# Shaping a nanobody around a helix of dihydroneopterin aldolase

An arginine stands out from a helix of 7,8-dihydroneopterin aldolase from Ectothiorhodospiraceae, offering a binder both a positive charge and a long hydrocarbon stem. Alanines, a phenylalanine and several glutamates lie nearby.

Target sequence: MDTVFLREIRLETTIGVTAWERQVRQTLLLDLDLGTDTRPAAESDDIQAAVDYAAVARFVQALAAEGECQLLETLAEHIADELRTQFGLPWVRLRLSKSGILPQCRTVGICIERGEQP

Starting nanobody sequence: EVQLVESGGGLVQPGGSLRLSCAASGVIPNADLVGWFRQAPGKGREFVATHRNIGKYPRTNYADSVKGRFTISRDNAGNSVYLQMNSLRAEDTAVYYCLFLVIDESRGFEPLAYWGQGTQVTVSS

Folding the sequences together gives this model.
Amino acid sequence: MDTVFLREIRLETTIGVTAWERQVRQTLLLDLDLGTDTRPAAESDDIQAAVDYAAVARFVQALAAEGECQLLETLAEHIADELRTQFGLPWVRLRLSKSGILPQCRTVGICIERGEQP
Amino acid sequence: EVQLVESGGGLVQPGGSLRLSCAASGVIPNADLVGWFRQAPGKGREFVATHRNIGKYPRTNYADSVKGRFTISRDNAGNSVYLQMNSLRAEDTAVYYCLFLVIDESRGFEPLAYWGQGTQVTVSS
């Protein structure tokens, strides 16, 4: 299945469970794979037939800024659900990670896949 | 320079109502998200209500703790946002801040957040 992808989108949110983490906005990294058929856009050379990755990037930034979730898992589910409904995407895969949380590892994160690959 | 000024805070009894207003001074581009956040003493700033005017369908979201009691709205010109707070409780006591967020595509989609100075809401007998 064809995909459009975005890598290392920096998101600012107040995710965490301690009072410390909730007082400090944290930067997360988001990687997206968006399932779509790229052939119509390639055949027509029409930008309106392609996935608007600029609109997607703008959307996830706004969604993360709401800061309503305490867990990476919850935020990841919310992002996946909103992308599929708002952009009509049949399938999304995303990785959401943060760094500097544990002295023993550079990054921690979650990777989820939602919807049906056409 | 753009500044956001909140007003409408104050002291109110439990079960009462307040309406907060937030007005922008200056020109703010069409905001992708407007909203209200609050901070109680010794706690982090928390989400209260937002209106996303981005994507195919605009979304209004509320924190579970205020759902059904608070209503966010925006004027037609988009320079003011409001929060109607009904059935107020002691736990709603906080400084309330408004947010206008613009994501500038020409600058690599970096979010530009404008925050107000805050207005105190105190719910006490």
């Amino acid at each position: 299945m064809d995909t459009v992808f975005l890598r290392e989108i920096r998101l600012e949110t107040t995710i965490g469970v301690t009072a410390w983490e909730r007082q400090v906005r944290q930067t997360l990294l988001l990687d997206l794979d968006l399932g779509t058929d790229t052939r119509p856009a390639a055949e027509s050379d029409d930008i309106q037939a392609a996935v608007d990755y600029a609109a997607v990037a703008r959307f996830v930034q706004a969604l993360a800024a709401e800061g309503e979730c305490q867990l990476l898992e919850t935020l990841a589910e919310h992002i996946a659900d909103e992308l599929r409904t708002q952009f009509g995407l049949p399938w999304v895969r995303l990785r959401l990670s943060k760094s500097g949380i544990l002295p023993q590892c550079r990054t921690v994160g979650i990777c989820i896949e939602r919807g049906e690959q056409p | 320079e753009v500044q956001l000024v909140e007003s409408g805070g104050g002291l109110v009894q439990p079960g009462g109502s307040l309406r907060l207003s937030c007005a922008a001074s200056g020109v703010i581009p069409n905001a992708d998200l407007v909203g209200w956040f609050r901070q109680a003493p010794g706690k982090g700033r928390e989400f209260v209500a937002t209106h996303r005017n981005i994507g195919k369908y605009p979304r209004t979201n509320y924190a579970d703790s205020v759902k059904g009691r608070f209503t966010i709205s925006r004027d037609n010109a988009g320079n003011s946002v409001y929060l109607q707070m009904n059935s107020l409780r002691a736990e709603d006591t906080a400084v309330y801040y408004c947010l206008f967020l613009v994501i500038d595509e020409s600058r690599g989609f970096e979010p530009l957040a404008y925050w107000g100075q805050g207005t105190q809401v105190t719910v006490s007998s």

All structures and outcomes here were computed, and none was tested experimentally. Numbering runs sequentially along each chain, without an antibody numbering scheme. Each step mutated the working design, the best so far, and was compared with it.

## Around the target's Arg58

Initially, the binder's Asp32 and Glu105 formed salt bridges with this arginine, while its Ile54, Ile103 and Phe109 packed against it.

The binder carrying isoleucine in place of Glu105, in CDR3, was predicted to underperform the working design. No reliable pose emerged. Isoleucine cannot replace the salt bridge to the target's Arg58, which probably explained the loss.

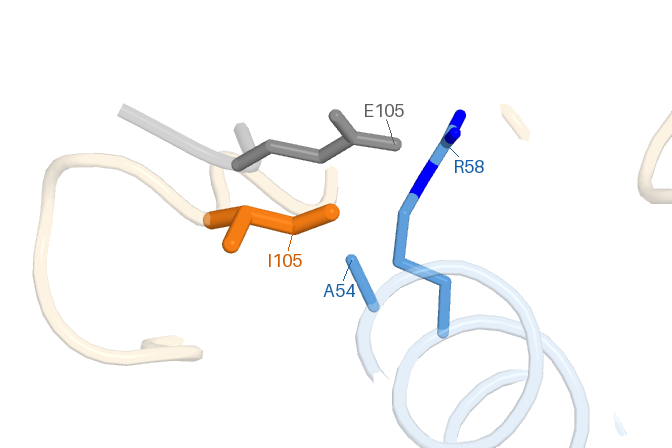
Isoleucine in place of Glu105 near the target's Ala54 and Arg58, with the old side chain gray, the new one orange and target residues blue. Dashes in these pictures mark polar contacts in a single prediction; only those that persist from model to model count as bonds in the text.

A variant with alanine in place of Thr50 in CDR2 and isoleucine in place of Phe109 in CDR3 engaged the target far less strongly in the model. Its placement was uncertain. Thr50 had hydrogen-bonded to the target's Glu66, and Phe109 had covered the target's Ala54, Ala57 and Arg58, so either loss could have mattered.

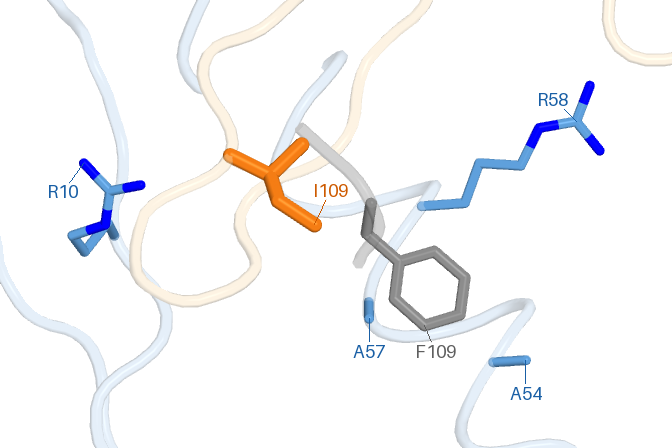
Isoleucine in place of Phe109, laid onto the earlier pose beside the target's Arg10, Ala54, Ala57 and Arg58.

With valines in place of Ile54 in CDR2 and Ile103 in CDR3, the expected effect on affinity was beneficial. Val54 still packed against the target's Arg58 and Phe59. Val103 kept the target's Arg58 and Gln61, released Ala62 and gained a backbone hydrogen bond to Arg58. Trimming these side chains may have let the loops settle closer, and both mutations were kept.

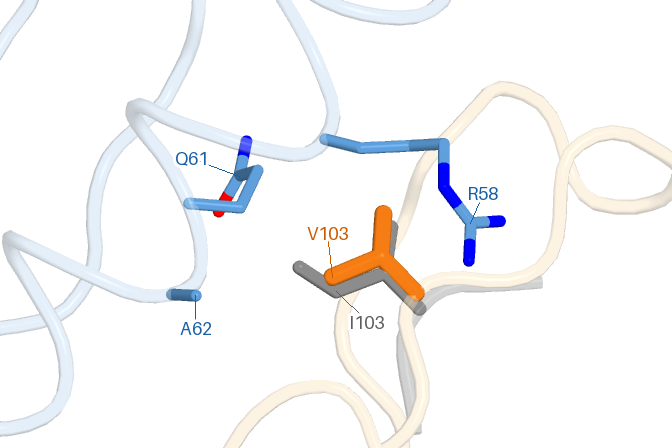
Valine in place of Ile103, with the target's Arg58, Gln61 and Ala62.

Tyrosine in place of Phe109 strongly disfavored predicted binding. The ring left the target's Ala54, Ala57 and Arg58 and merely grazed Gln61. Tyrosine adds only a hydroxyl, suggesting that this nonpolar patch could not accommodate the extra length or polarity.

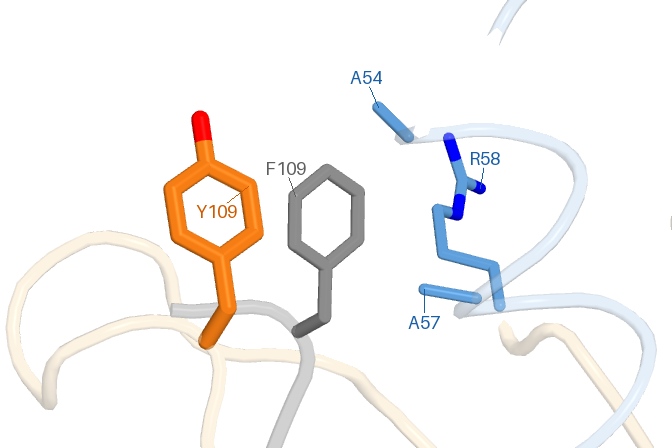
Tyrosine in place of Phe109, with the target's Ala54, Ala57 and Arg58.

The binder carrying methionine in place of Leu33 in CDR1 and leucine in place of Phe109 was predicted to fall far short of the working design. It found no dependable pose. Leu33 had touched the target's Ala65 and Glu66. Leucine at 109 may have covered the alanine patch less well than a flat ring, though the two effects were inseparable.

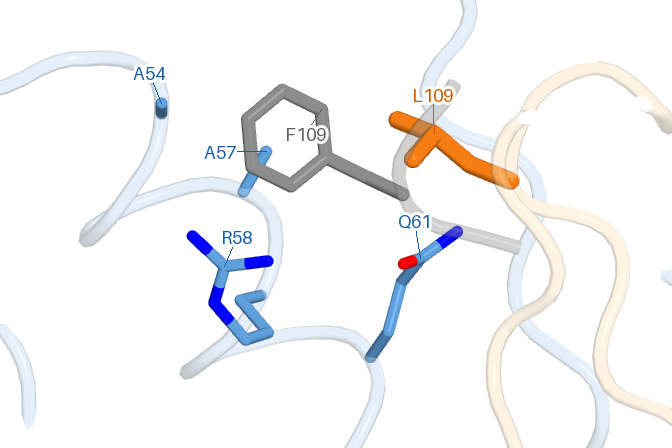
Leucine in place of Phe109, with the target's Ala54, Ala57, Arg58 and Gln61.

## CDR2 and the surface around the target's Phe59

A variant with glycine in place of Arg52 and isoleucine in place of Phe109 engaged the target much more weakly in the model. Its pose was unresolved. Arg52 had packed against the target's Phe59, Ala62 and Leu63 and formed salt bridges with Glu66 and Glu82. Glycine offers neither interaction, but the missing ring at 109 could also have been responsible.

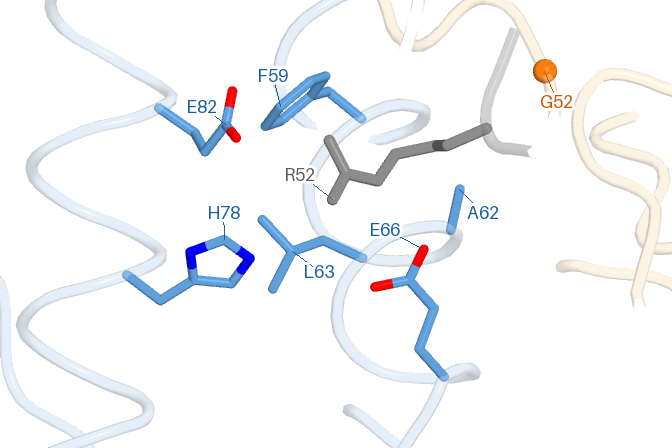
Glycine in place of Arg52, laid onto the earlier pose near the target's Phe59, Ala62, Leu63, Glu66 and Glu82.

With isoleucine in place of Arg52 and serine in place of Ala113 in CDR3, the computed effect on affinity was favorable. Ile52 gave up both salt bridges yet kept the packing on the target's Phe59, Ala62 and Leu63. Ser113 made no steady contact, and the binder's Leu33 shifted onto the target's Ala62. Burying a charge costs hydration, so a hydrocarbon may have suited this patch better. Both mutations were carried forward.

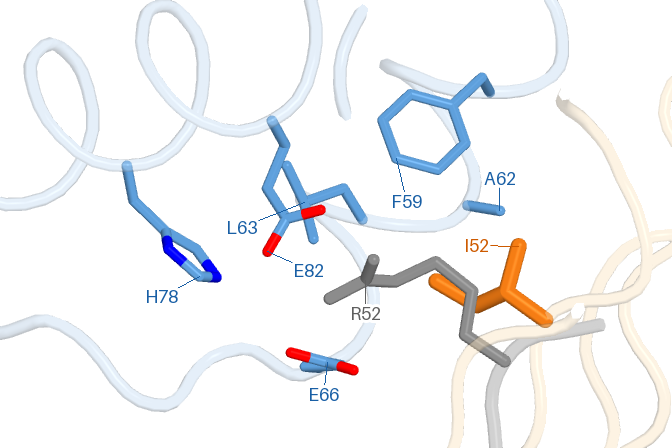
Isoleucine in place of Arg52, with the target's Phe59, Ala62, Leu63, Glu66 and Glu82.

Valine in place of Pro58 in CDR2 favored predicted binding. Proline had made no lasting contact, and valine only brushed the target's Gln86. However, the binder's neighboring Tyr57 gained packing on the target's Ala55, Phe59 and Phe87, while its Lys56 lost backbone hydrogen bonds to the target's Gln86. Removing proline's constraint probably let the loop rearrange, and Val58 stayed.

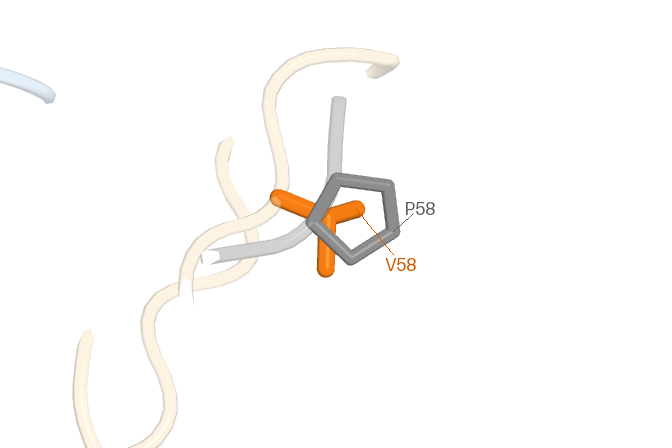
Valine in place of Pro58, with no target residue close enough to be drawn.

## The helix face at the target's Ala62

The binder carrying valine in place of Ala31, phenylalanine in place of Leu101 and arginine in place of Val102 was predicted to outperform the working design. Positions 31 in CDR1 and 102 in CDR3 made no steady contact before or after. Leu101 had touched only the target's Ala62, whereas Phe101 spanned Gln61, Ala62 and Ala65. Broader coverage was a plausible cause, although it was not isolated, and all three mutations were retained.

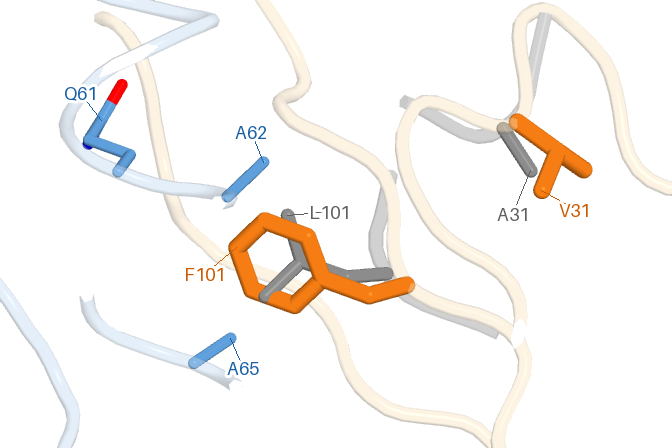
Phenylalanine in place of Leu101 and valine in place of Ala31, with the target's Gln61, Ala62 and Ala65.

The variant with tyrosine in place of Leu33 engaged the target far less strongly in the model. Tyrosine kept the contact with the target's Ala62 and added Ala65 and Glu66. These contacts did not explain the decline: touching more residues need not mean fitting better.

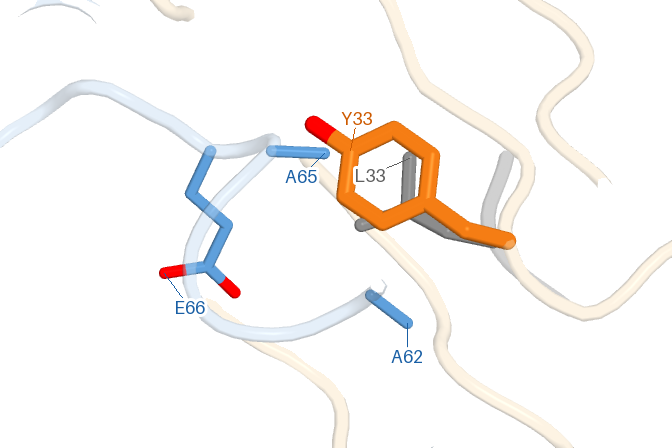
Tyrosine in place of Leu33, with the target's Ala62, Ala65 and Glu66.

## From the target's Ala55 to its glutamates

With lysine in place of Asp32, isoleucine in place of Val54 and tryptophan in place of Arg59, the expected effect on affinity was severely detrimental. No trustworthy pose remained. Lysine put a positive charge where Asp32 had paired with the target's Arg58. Isoleucine added bulk beside the target's Ala55, and tryptophan removed salt bridges to its Glu66 and Glu82. Any of these could have contributed.

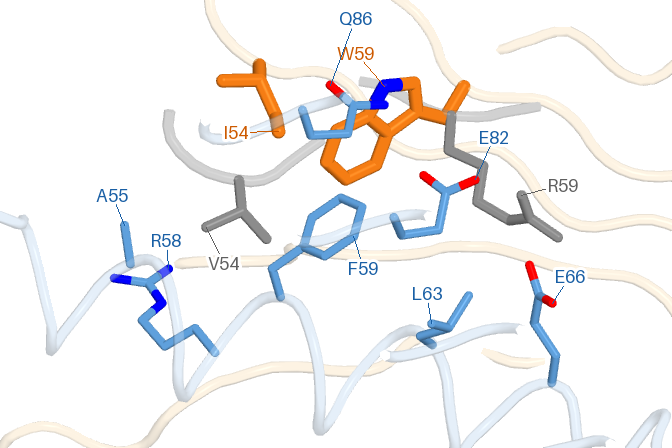
Tryptophan in place of Arg59 and isoleucine in place of Val54, laid onto the earlier pose near the target's Ala55, Arg58, Phe59, Glu66 and Glu82.

Aspartate in place of Pro29, arginine in place of Ile52 and glycine in place of Ser106 together weighed heavily against predicted binding. Positions 29 in CDR1 and 106 in CDR3 had no steady contact in either form. Arg52 regained a salt bridge to the target's Glu66 but lost Phe59, and the binder's Val54 and Tyr57 left the target's Ala55. This fitted a nonpolar preference at 52, though altered loop shapes could also have mattered.

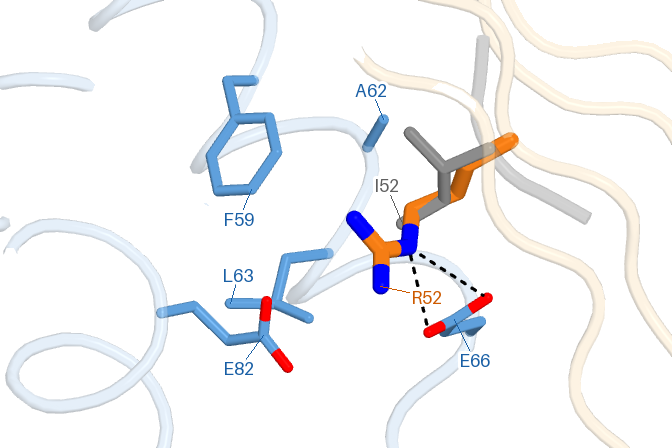
Arginine in place of Ile52, with the target's Phe59, Ala62, Leu63, Glu66 and Glu82.

The binder carrying tyrosine in place of Arg59 and arginine in place of Phe101 was predicted to trail the working design by a wide margin. It could not be placed reliably. Tyrosine could not replace the salt bridges to the target's Glu66 and Glu82, and arginine probably suited the target's Ala62 and Ala65 less well than a nonpolar ring.

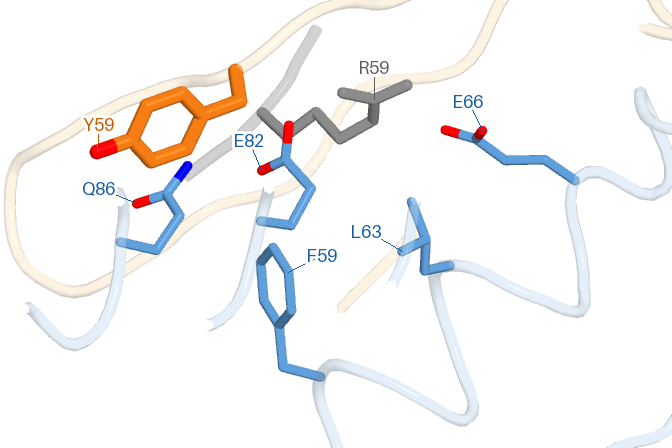
Tyrosine in place of Arg59, laid onto the earlier pose near the target's Phe59, Leu63, Glu66 and Glu82.

A variant with valine in place of Leu33 and isoleucine in place of Val54 engaged the target much less strongly in the model. Val33 still touched the target's Ala62, while Ile54 kept Arg58 and Phe59 but lost Ala55. Such modest contact changes only partly explained so large a drop.

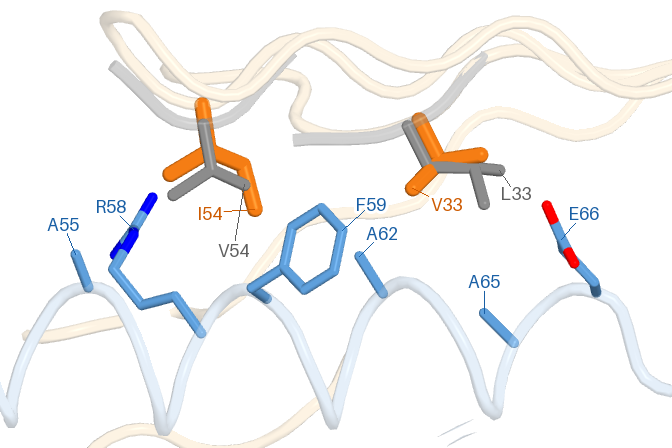
Isoleucine in place of Val54 and valine in place of Leu33, with the target's Ala55, Arg58, Phe59 and Ala62.

## The rim and flanks of the site

With arginine in place of Val54, asparagine in place of Val58 and leucine in place of Gly108, the computed effect on affinity was very unfavorable. The pose became uncertain. The binder's Val58 and Gly108 had made backbone hydrogen bonds to the target's Gln86 and Arg10, respectively. New side chains may have disturbed these, while Arg54 brought bulk and like charge toward the target's Arg58.

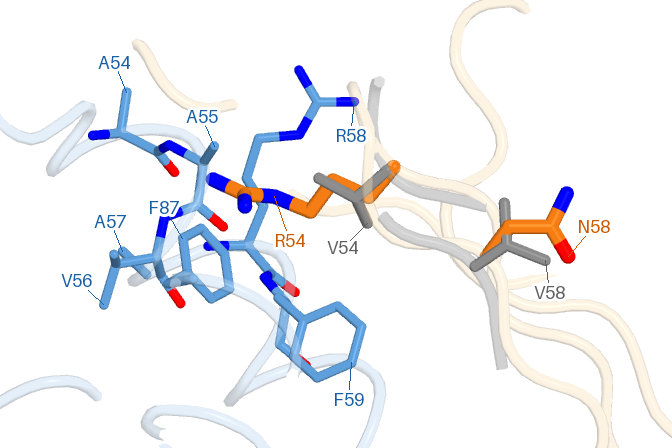
Arginine in place of Val54 and asparagine in place of Val58, laid onto the earlier pose near the target's Ala55, Arg58, Phe59 and Phe87.

Proline in place of Arg59 with histidine in place of Gly108 strongly disfavored modelled binding. Pro59 packed against the target's Phe59 and Gln86, but both salt bridges disappeared. His108 only skimmed the target's Arg10, losing glycine's hydrogen bond. Anchors on both sides of the site had apparently loosened.

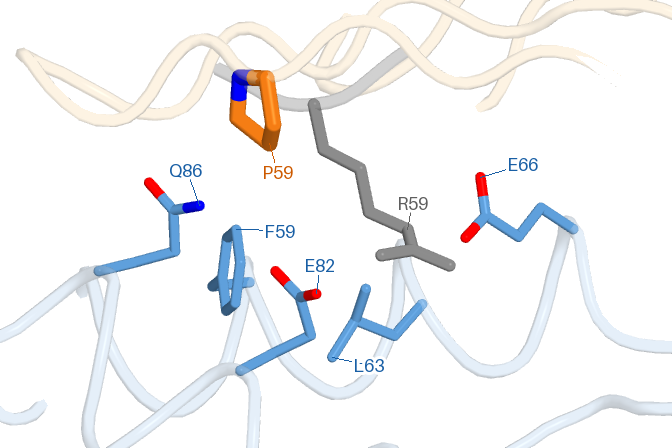
Proline in place of Arg59, with the target's Phe59, Leu63, Glu66, Glu82 and Gln86.

The binder carrying asparagine in place of Leu33 was predicted to underperform the working design. Packing on the target's Ala62 gave way to a hydrogen bond with its backbone, which probably did not repay the cost of taking an amide out of water.

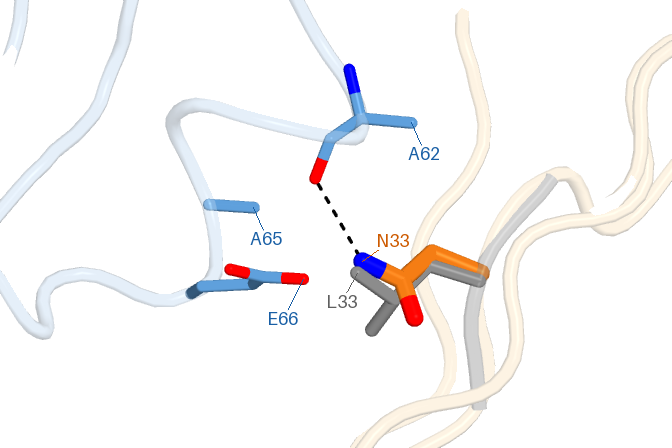
Asparagine in place of Leu33, with the target's Ala62, Ala65 and Glu66.

A variant with phenylalanine in place of Thr50 and tryptophan in place of Pro111 engaged the target far less strongly in the model. Pro111 had touched only the target's Glu12; tryptophan added Arg10, Leu11 and a hydrogen bond to Glu12. However, Phe50 lost threonine's hydrogen bond to the target's Glu66, and the binder's framework residues Phe37 and Phe47 also lost that glutamate. Disruption there may have outweighed the added contacts.

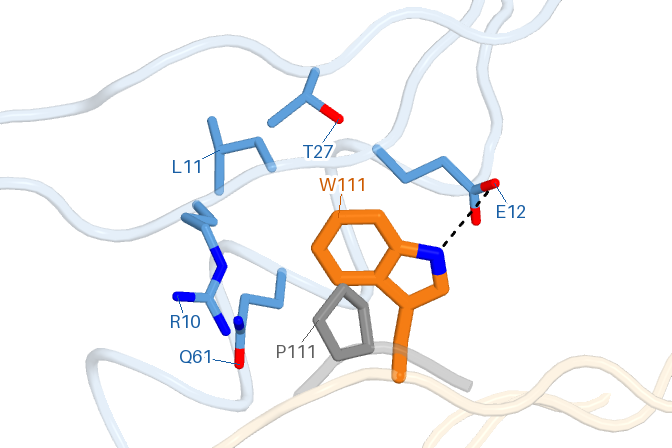
Tryptophan in place of Pro111, with the target's Arg10, Leu11 and Glu12.

## What this target wants

The best design combined Val31, Ile52, Val54, Val58, Phe101, Arg102, Val103 and Ser113. It was predicted to bind far better than the starting nanobody, with a confidently modelled interface.

Final sequence: EVQLVESGGGLVQPGGSLRLSCAASGVIPNVDLVGWFRQAPGKGREFVATHINVGKYVRTNYADSVKGRFTISRDNAGNSVYLQMNSLRAEDTAVYYCLFFRVDESRGFEPLSYWGQGTQVTVSS

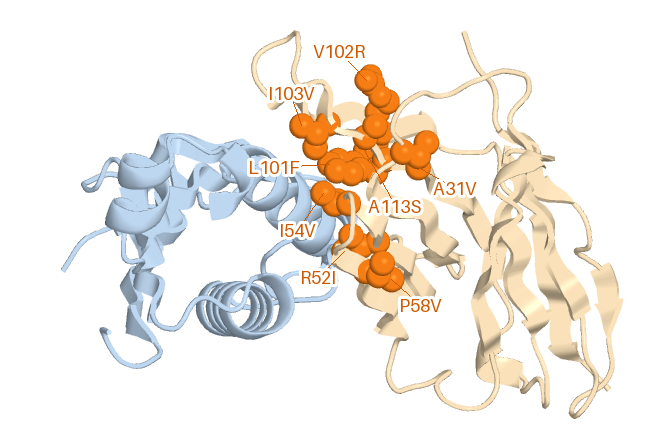
The final complex, with the target pale blue, the binder pale orange and side chains that differ from the start as orange spheres.

The predictions favored close nonpolar packing along the target helix. On the binder, that meant compact Ile52, Val54 and Val103, leucine at 33, and rings at 57, 101 and 109, with valine replacing proline at 58. Around this core, they favored Asp32 and Glu105 facing the target's Arg58, Arg59 facing its Glu66 and Glu82, Thr50 bonded to its Glu66, and Gly108 beside its Arg10.

The clearest things to avoid, each tested alone, were tyrosine at binder position 109, tyrosine or asparagine at 33, and isoleucine at 105. Combined mutations argued more tentatively against enlarging Val54, returning a charge to 52 or replacing Arg59.